# Designing an antibody Fv against a CsbD-like protein

The target is a bacterial CsbD-like domain-containing protein: MNWDQVKGKWKEMKGSAQQTWGEITDDDWDQMDGRREELAGKIQQRYGREKQEAEREIDQWLARQ

The starting Fv, with heavy (HC) and light (LC) chains each numbered sequentially: VH: QITLKESGPTLVKPTQTLTLTCTVSGFSLTEYGVHWIRQPPGKALEWLGVIFRRGHTLYNAAFMSRLTITKDNSKNQVVLTMNNMDPVDTATYYCARQRREQQYLDYWGQGTLVTVSS VL: DIQMTQSPSSLSASVGDRVTITCKASQDILKYVAWYQQKPGKAPKLLIYDASTLHTGVPDRFSGSGYGTDFTFTISSLQPEDIATYFCQQYYTSISTFGQGTKLEIK

The predicted pose of the binder on its target:
Amino acid sequence: MNWDQVKGKWKEMKGSAQQTWGEITDDDWDQMDGRREELAGKIQQRYGREKQEAEREIDQWLARQ
Amino acid sequence: QITLKESGPTLVKPTQTLTLTCTVSGFSLTEYGVHWIRQPPGKALEWLGVIFRRGHTLYNAAFMSRLTITKDNSKNQVVLTMNNMDPVDTATYYCARQRREQQYLDYWGQGTLVTVSS
Amino acid sequence: DIQMTQSPSSLSASVGDRVTITCKASQDILKYVAWYQQKPGKAPKLLIYDASTLHTGVPDRFSGSGYGTDFTFTISSLQPEDIATYFCQQYYTSISTFGQGTKLEIK
């Protein structure tokens, strides 16, 4: 799956994302509003990841969708 | 000193609801998540679920229809509720503290054995 | 769910031996593996996190390595007090899973 597809069904993707990043709340997800940069930032904030690491995690998550 | 201690009944009849309380000390539930894990006698550890510091939960899909985890930050208590107990649910139940940023478990309670039998 | 396949299931070794236990993940989990020791009748205790980082207070005869899918836990020189079952855990996803355990005995 690519980001345009995720953005197009943003609300539907919440549960899948939270199985990977359970520290991300319902409100966090909703406020990101399909913006990849917001997800990467939240992963860094909640998990203490570096930016490159967060981006790799997003890529791996996309590949599983 | 960081401690977690599980408390509740040690014997439950089939179909009854199990309620276990994890009482924590030496850290705040507003800063650390707490996980529940069980271990049937002589078997592997089985992850049940977590309540995160912000209060939301995530459950193992195999149990989510009958499992609830709640907490009271001011009482330092995390509560596991599991409905419709069956003899296969006989296990030692542990609560464990999640590191703030990572989901490995740095402190565990001593565990409590719950036996489910008629 | 990500499965962790641990090997061997049981192991018997002499004091002073080098002991190696492995975990294989069903998908790439980067470095997000922890190793736990569970002595008979006791709760698990964290030894190693992030595949290779020793938890505070853990003796340096314990070590871990790996990245991706294949992870190794090593005791460089087995001591009598190391009788335990050892577990790996993945926490790459928040739906966490454990290996089935390796029971270590001293002959």

All structures and effects on binding are computational predictions rather than measurements.

## The loops around target E23 and R49

How does adding HC R54T and LC Y92R to the starting template look for binding?

Result: Poor; predicted binding deteriorates sharply. HC R54 forms a salt bridge with target E23, while LC Y92 rests on target E57 and hydrogen-bonds to Q60. The variant cannot be placed reliably, so blaming the lost charge or ring is an inference.

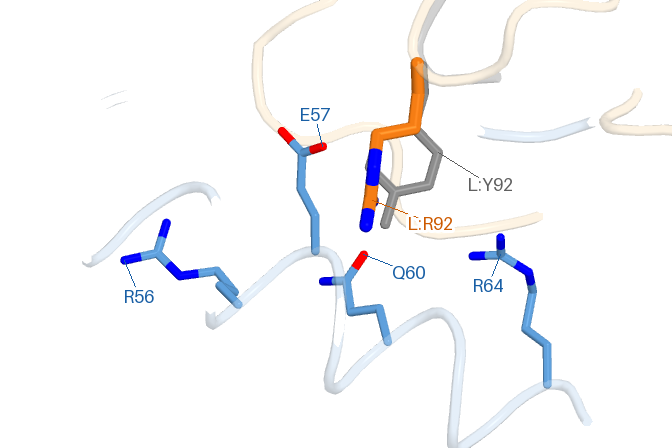
LC Y92R is overlaid on the template's pose near target R56, E57, Q60 and R64, with the old side chain gray, the new orange and the target blue. Each close-up shows one of several predicted models, with close polar atoms joined by dashes; only those that persist from model to model count as bonds in the text.

Do HC E101Y and HC Q102Y leave binding intact?

Result: No, they severely impair modelled binding. HC Q102 hydrogen-bonds to target R49, and HC E101 grazes target Y47 and R49. No dependable pose emerges; two bulky rings may fit poorly here.

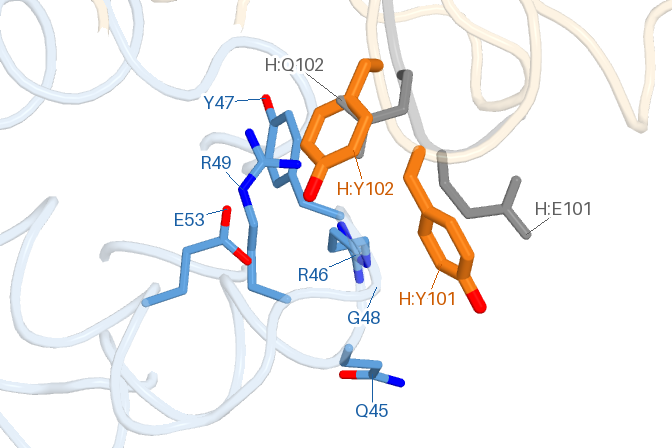
HC E101Y and Q102Y are overlaid on the template's pose beside target Q45 to R49 and E53.

How would you describe the impact of HC F52Y, HC Q102K and LC T93N on binding?

Result: Negative, the prediction says. HC F52 lies against target G22 and E23, and LC T93 against target T20. The new contacts are uncertain, but lysine at HC 102 could repel target R49, the glutamine's partner.

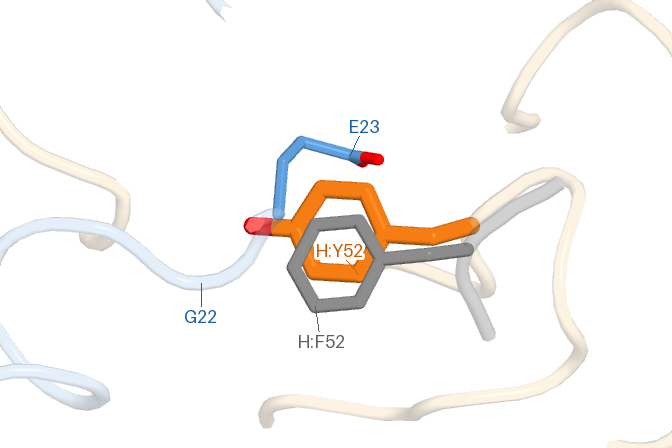
HC F52Y is shown with target G22 and E23.

Do HC R54K, LC Y91G and LC S94A compromise recognition of the target?

Result: No, predicted recognition is about the same, and the template stays. HC K54 lies on target T25, while HC R53 takes over the salt bridge to target E23, perhaps compensating. LC A94 loses serine's side-chain hydrogen bonds but keeps the backbone pairing with target Q19 and T20, suggesting the hydroxyl is dispensable. LC 91 has no steady contact either way.

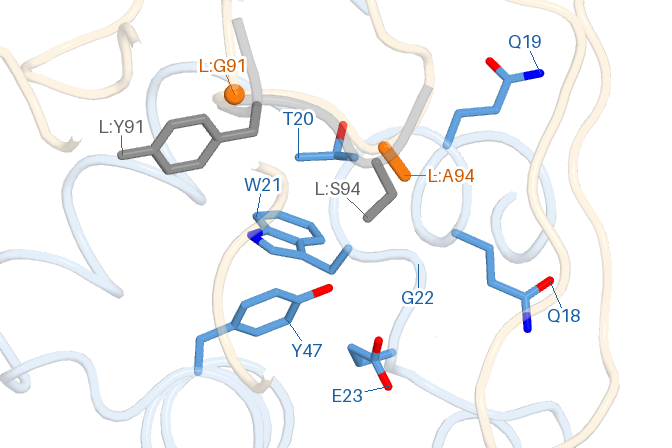
LC S94A and Y91G are shown with target Q18 to E23 and Y47.

Do HC Q103L, LC Y92T and LC S94T disrupt association with the target?

Result: Yes, computed association is disrupted, and the pose is unresolved. HC Q103 only skims the target, so likelier causes are losing the LC Y92 ring from target E57 or crowding the backbone pairing at LC 94 with a branched side chain.

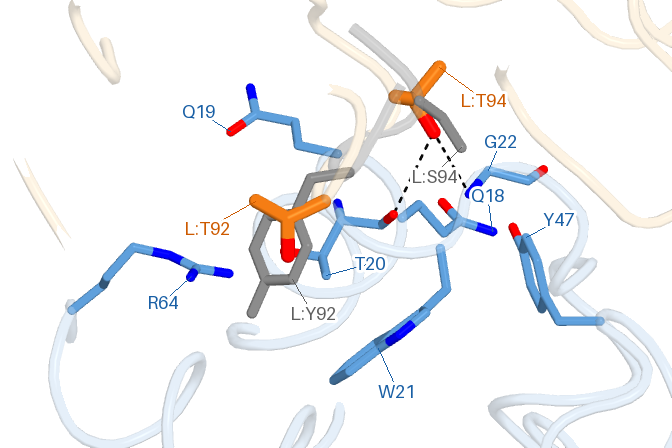
LC S94T and Y92T are shown with target Q18 to G22, Y47 and R64.

## CDR-L1 and the heavy-chain loops

Consider HC L58Y, HC E101L and LC Q27W. Do they raise, lower or preserve binding?

Result: They greatly lower predicted binding. HC L58 sits against target Q19, HC E101 brushes target Y47 and R49, and LC Q27 just reaches target R64. With no trustworthy pose for the variant, contacts cannot single out a cause.

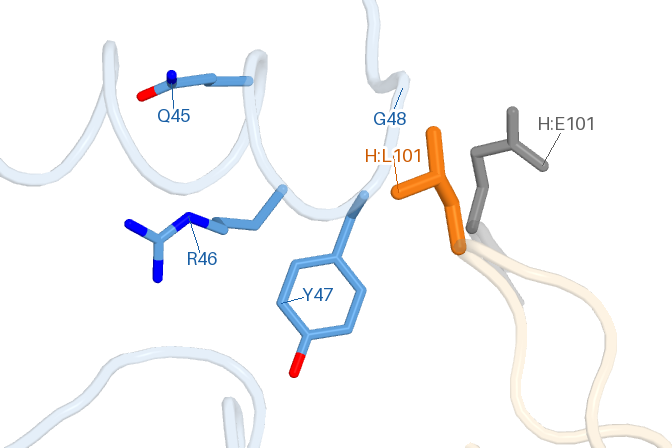
HC E101L is overlaid on the template's pose beside target Q45 to G48.

How do HC R53K, LC Q27W and LC Y91S look for binding?

Result: Promising: predicted binding improves, and this variant becomes the template. LC W27 now covers target A63 and R64, plausibly because its broad ring offers more packing surface than glutamine. HC K53 hardly touches the target, and LC S91 makes no steady contact. Elsewhere, LC K31 gains a salt bridge to target E53, while hydrogen bonds from LC Y92 to target Q60 and LC S94 to target Y47 disappear. The credit belongs to the set, though it suggests that the preceding variant suffers from its HC mutations.

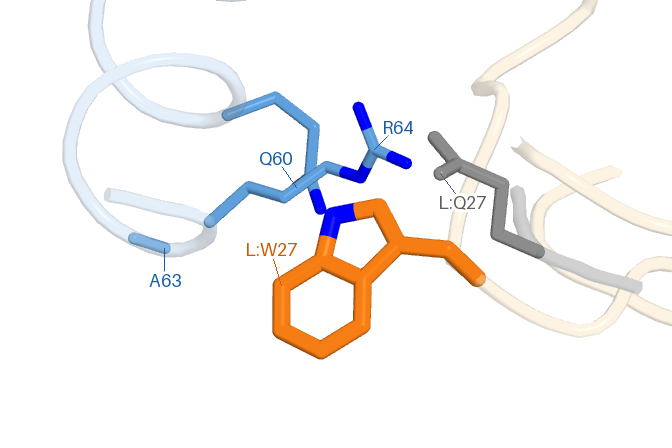
LC Q27W is shown with target Q60, A63 and R64.

Do HC R54E, HC E101H and LC K31N leave binding intact?

Result: No, they badly impair computed binding, leaving no clear pose. HC R54 and LC K31 supply salt bridges to target E23 and E53, and HC E101 lies against target R46 and Y47. Removing both positive charges and putting an acid near target E23 probably spoils the charge match.

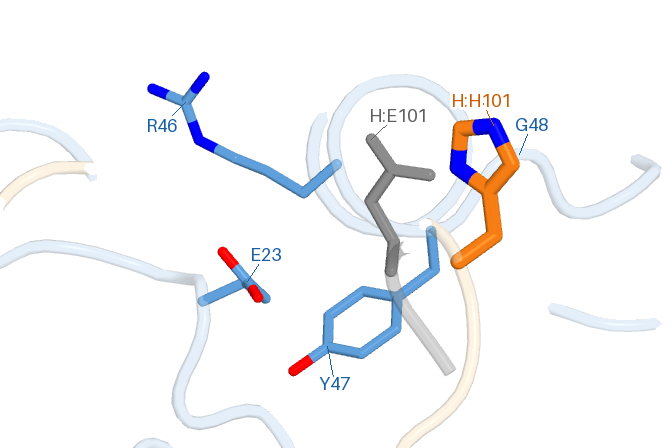
HC E101H is overlaid on the template's pose beside target E23, R46, Y47 and G48.

## CDR-H2 and target Q19 to E23

How would you describe the impact of HC F52E, HC R54W and LC T93Q?

Result: Strongly negative for predicted binding. The mutations replace the ring on target G22 and E23, the arginine bridging to E23, and the threonine on target T20. The new arrangement is uncertain, but HC E52 may repel target E23.

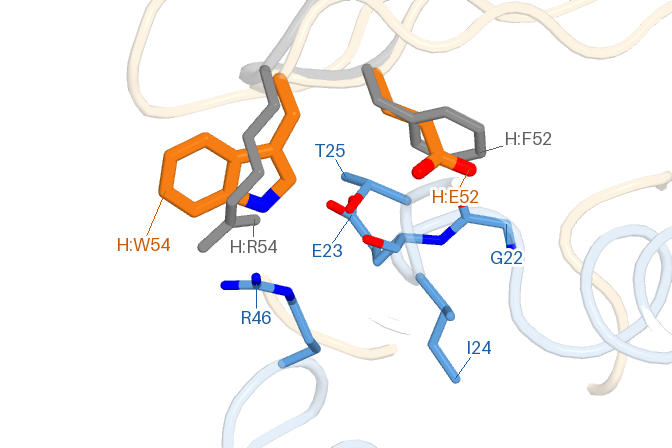
HC R54W and F52E are overlaid on the template's pose beside target G22 to T25 and R46.

Do HC F52Y and HC K53L compromise recognition?

Result: Yes, modelled recognition is heavily compromised, with no reliable placement. Both variants carrying HC F52Y fare worse, so the fit against target G22 and E23 may leave no room for a hydroxyl. HC K53 only grazes target E23, but its charge could also matter.

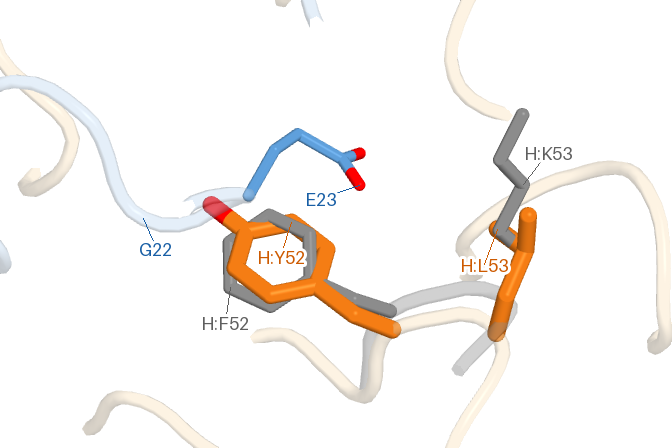
HC F52Y and K53L are overlaid on the template's pose beside target G22 and E23.

Do HC L58P and HC E101D disrupt association?

Result: Yes, predicted association is severely disrupted. Proline may distort the strand facing target Q19, and the shorter aspartate may fall short of target R46 and Y47. No firm pose confirms either idea.

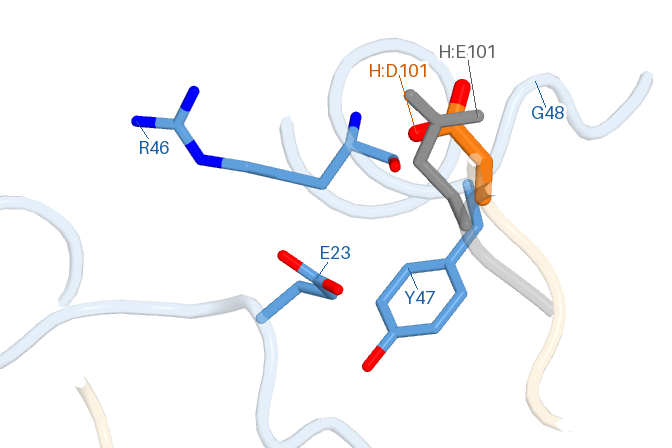
HC E101D is overlaid on the template's pose beside target E23, R46, Y47 and G48.

## CDR-H3 and the light-chain loops

Consider HC R100V and LC T93M. Do they raise, lower or preserve binding?

Result: They greatly raise predicted binding, and both join the template. HC R100 has no steady contact, whereas valine settles against target E23. LC M93 keeps threonine's contact with target T20 and also reaches Q19 and R64, as suits a long, flexible side chain. HC Q103 gains packing on target Y47, although HC E101 leaves target R46 and LC I2 leaves target R64. Nonpolar packing on the carbon portions of polar residues may explain the gain, but neither mutation is tested alone.

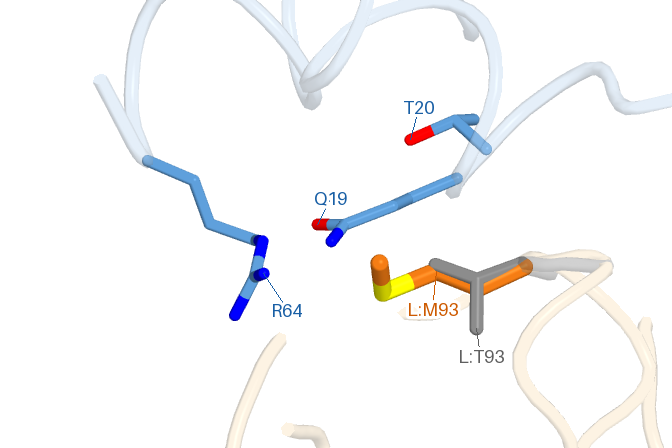
LC T93M is shown with target Q19, T20 and R64.

How do LC W27Q and LC Y32F look for binding?

Result: Poor; computed binding deteriorates markedly. LC Q27 still touches target R64 but loses A63. LC F32 stays against target R49 but lacks tyrosine's hydrogen bonds to R49 and E57, and LC Y92 loses its bond to the target W61 backbone. Both the missing ring and the missing hydroxyl may contribute.

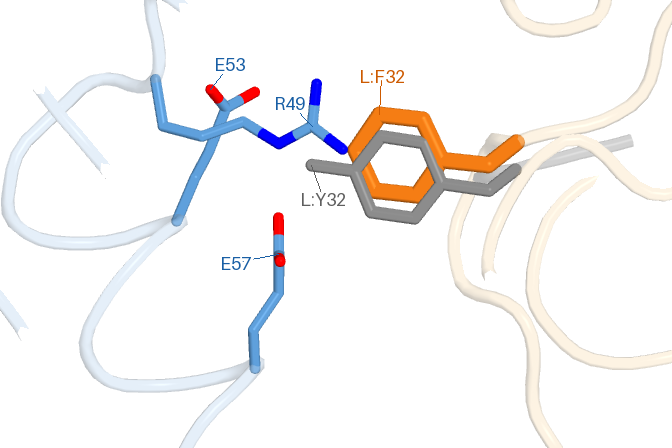
LC Y32F is shown with target R49, E53 and E57.

Do HC L58I, LC W27Q and LC S91Y leave binding intact?

Result: No, they greatly impair predicted binding. HC I58 still meets target Q19, LC Q27 trades packing on target A63 and R64 for a hydrogen bond to Q60, and LC Y91 just brushes target R49. Hydrogen bonds from HC H56 to target G22 and HC Q98 to target E23 vanish as HC H56 turns to target Q18, suggesting a wider shift in fit.

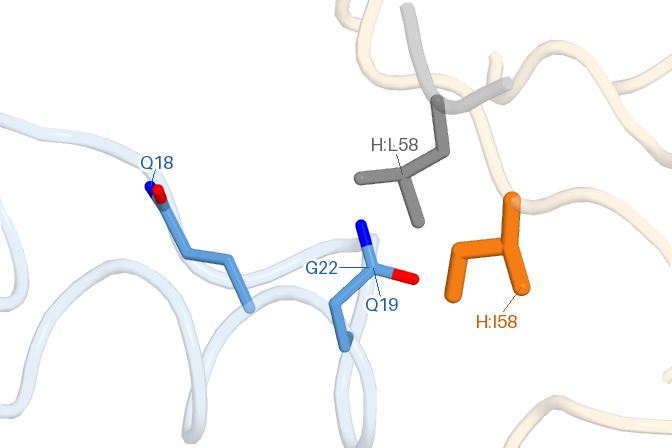
HC L58I is shown with target Q18, Q19 and G22.

How would you describe the impact of HC V100Q, HC E101Q and LC W27Q?

Result: Strongly negative, by prediction. HC Q100 scarcely reaches target E23, where valine packs. HC Q101 stays on target Y47 but loses the backbone hydrogen bond to target R49, and LC Q27 again gives up target A63. These losses probably add up, and the template stays.

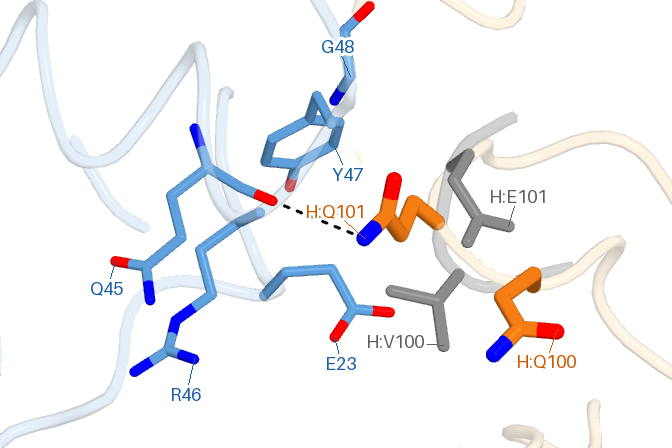
HC E101Q and V100Q are shown with target E23 and Q45 to G48.

## The whole interface

The best design, predicted to bind far better than the start, carries HC R53K and R100V with LC Q27W, Y91S and T93M: VH: QITLKESGPTLVKPTQTLTLTCTVSGFSLTEYGVHWIRQPPGKALEWLGVIFKRGHTLYNAAFMSRLTITKDNSKNQVVLTMNNMDPVDTATYYCARQRVEQQYLDYWGQGTLVTVSS VL: DIQMTQSPSSLSASVGDRVTITCKASWDILKYVAWYQQKPGKAPKLLIYDASTLHTGVPDRFSGSGYGTDFTFTISSLQPEDIATYFCQQSYMSISTFGQGTKLEIK

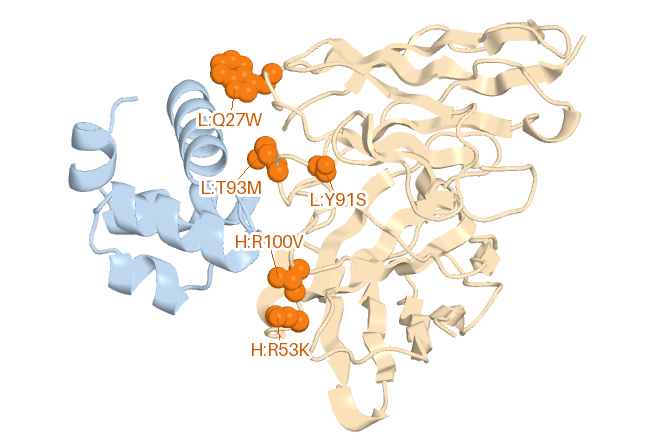
The final complex shows the target in pale blue, the binder in pale orange and the mutated side chains as orange spheres.

The predictions favor surrounding target E23 with a positive charge from CDR-H2, normally HC R54, plus phenylalanine at HC 52, a hydrogen-bonding glutamine at HC 98 and a compact nonpolar residue at HC 100. Along target Q19 and T20, they favor backbone pairing through LC 94 and 95, flanked by LC M93 and HC L58. On the target's last helix, they favor a large aromatic at LC 27, lysine at LC 31 opposite E53, and tyrosines at LC 32 and 92.

They disfavor acids at HC 52 or 54 and a return to glutamine at LC 27. Every variant replacing HC F52, HC L58, HC E101 or LC Y92 also fares worse, even when the swap is conservative. Because mutations always come in groups, each single-position preference remains an inference.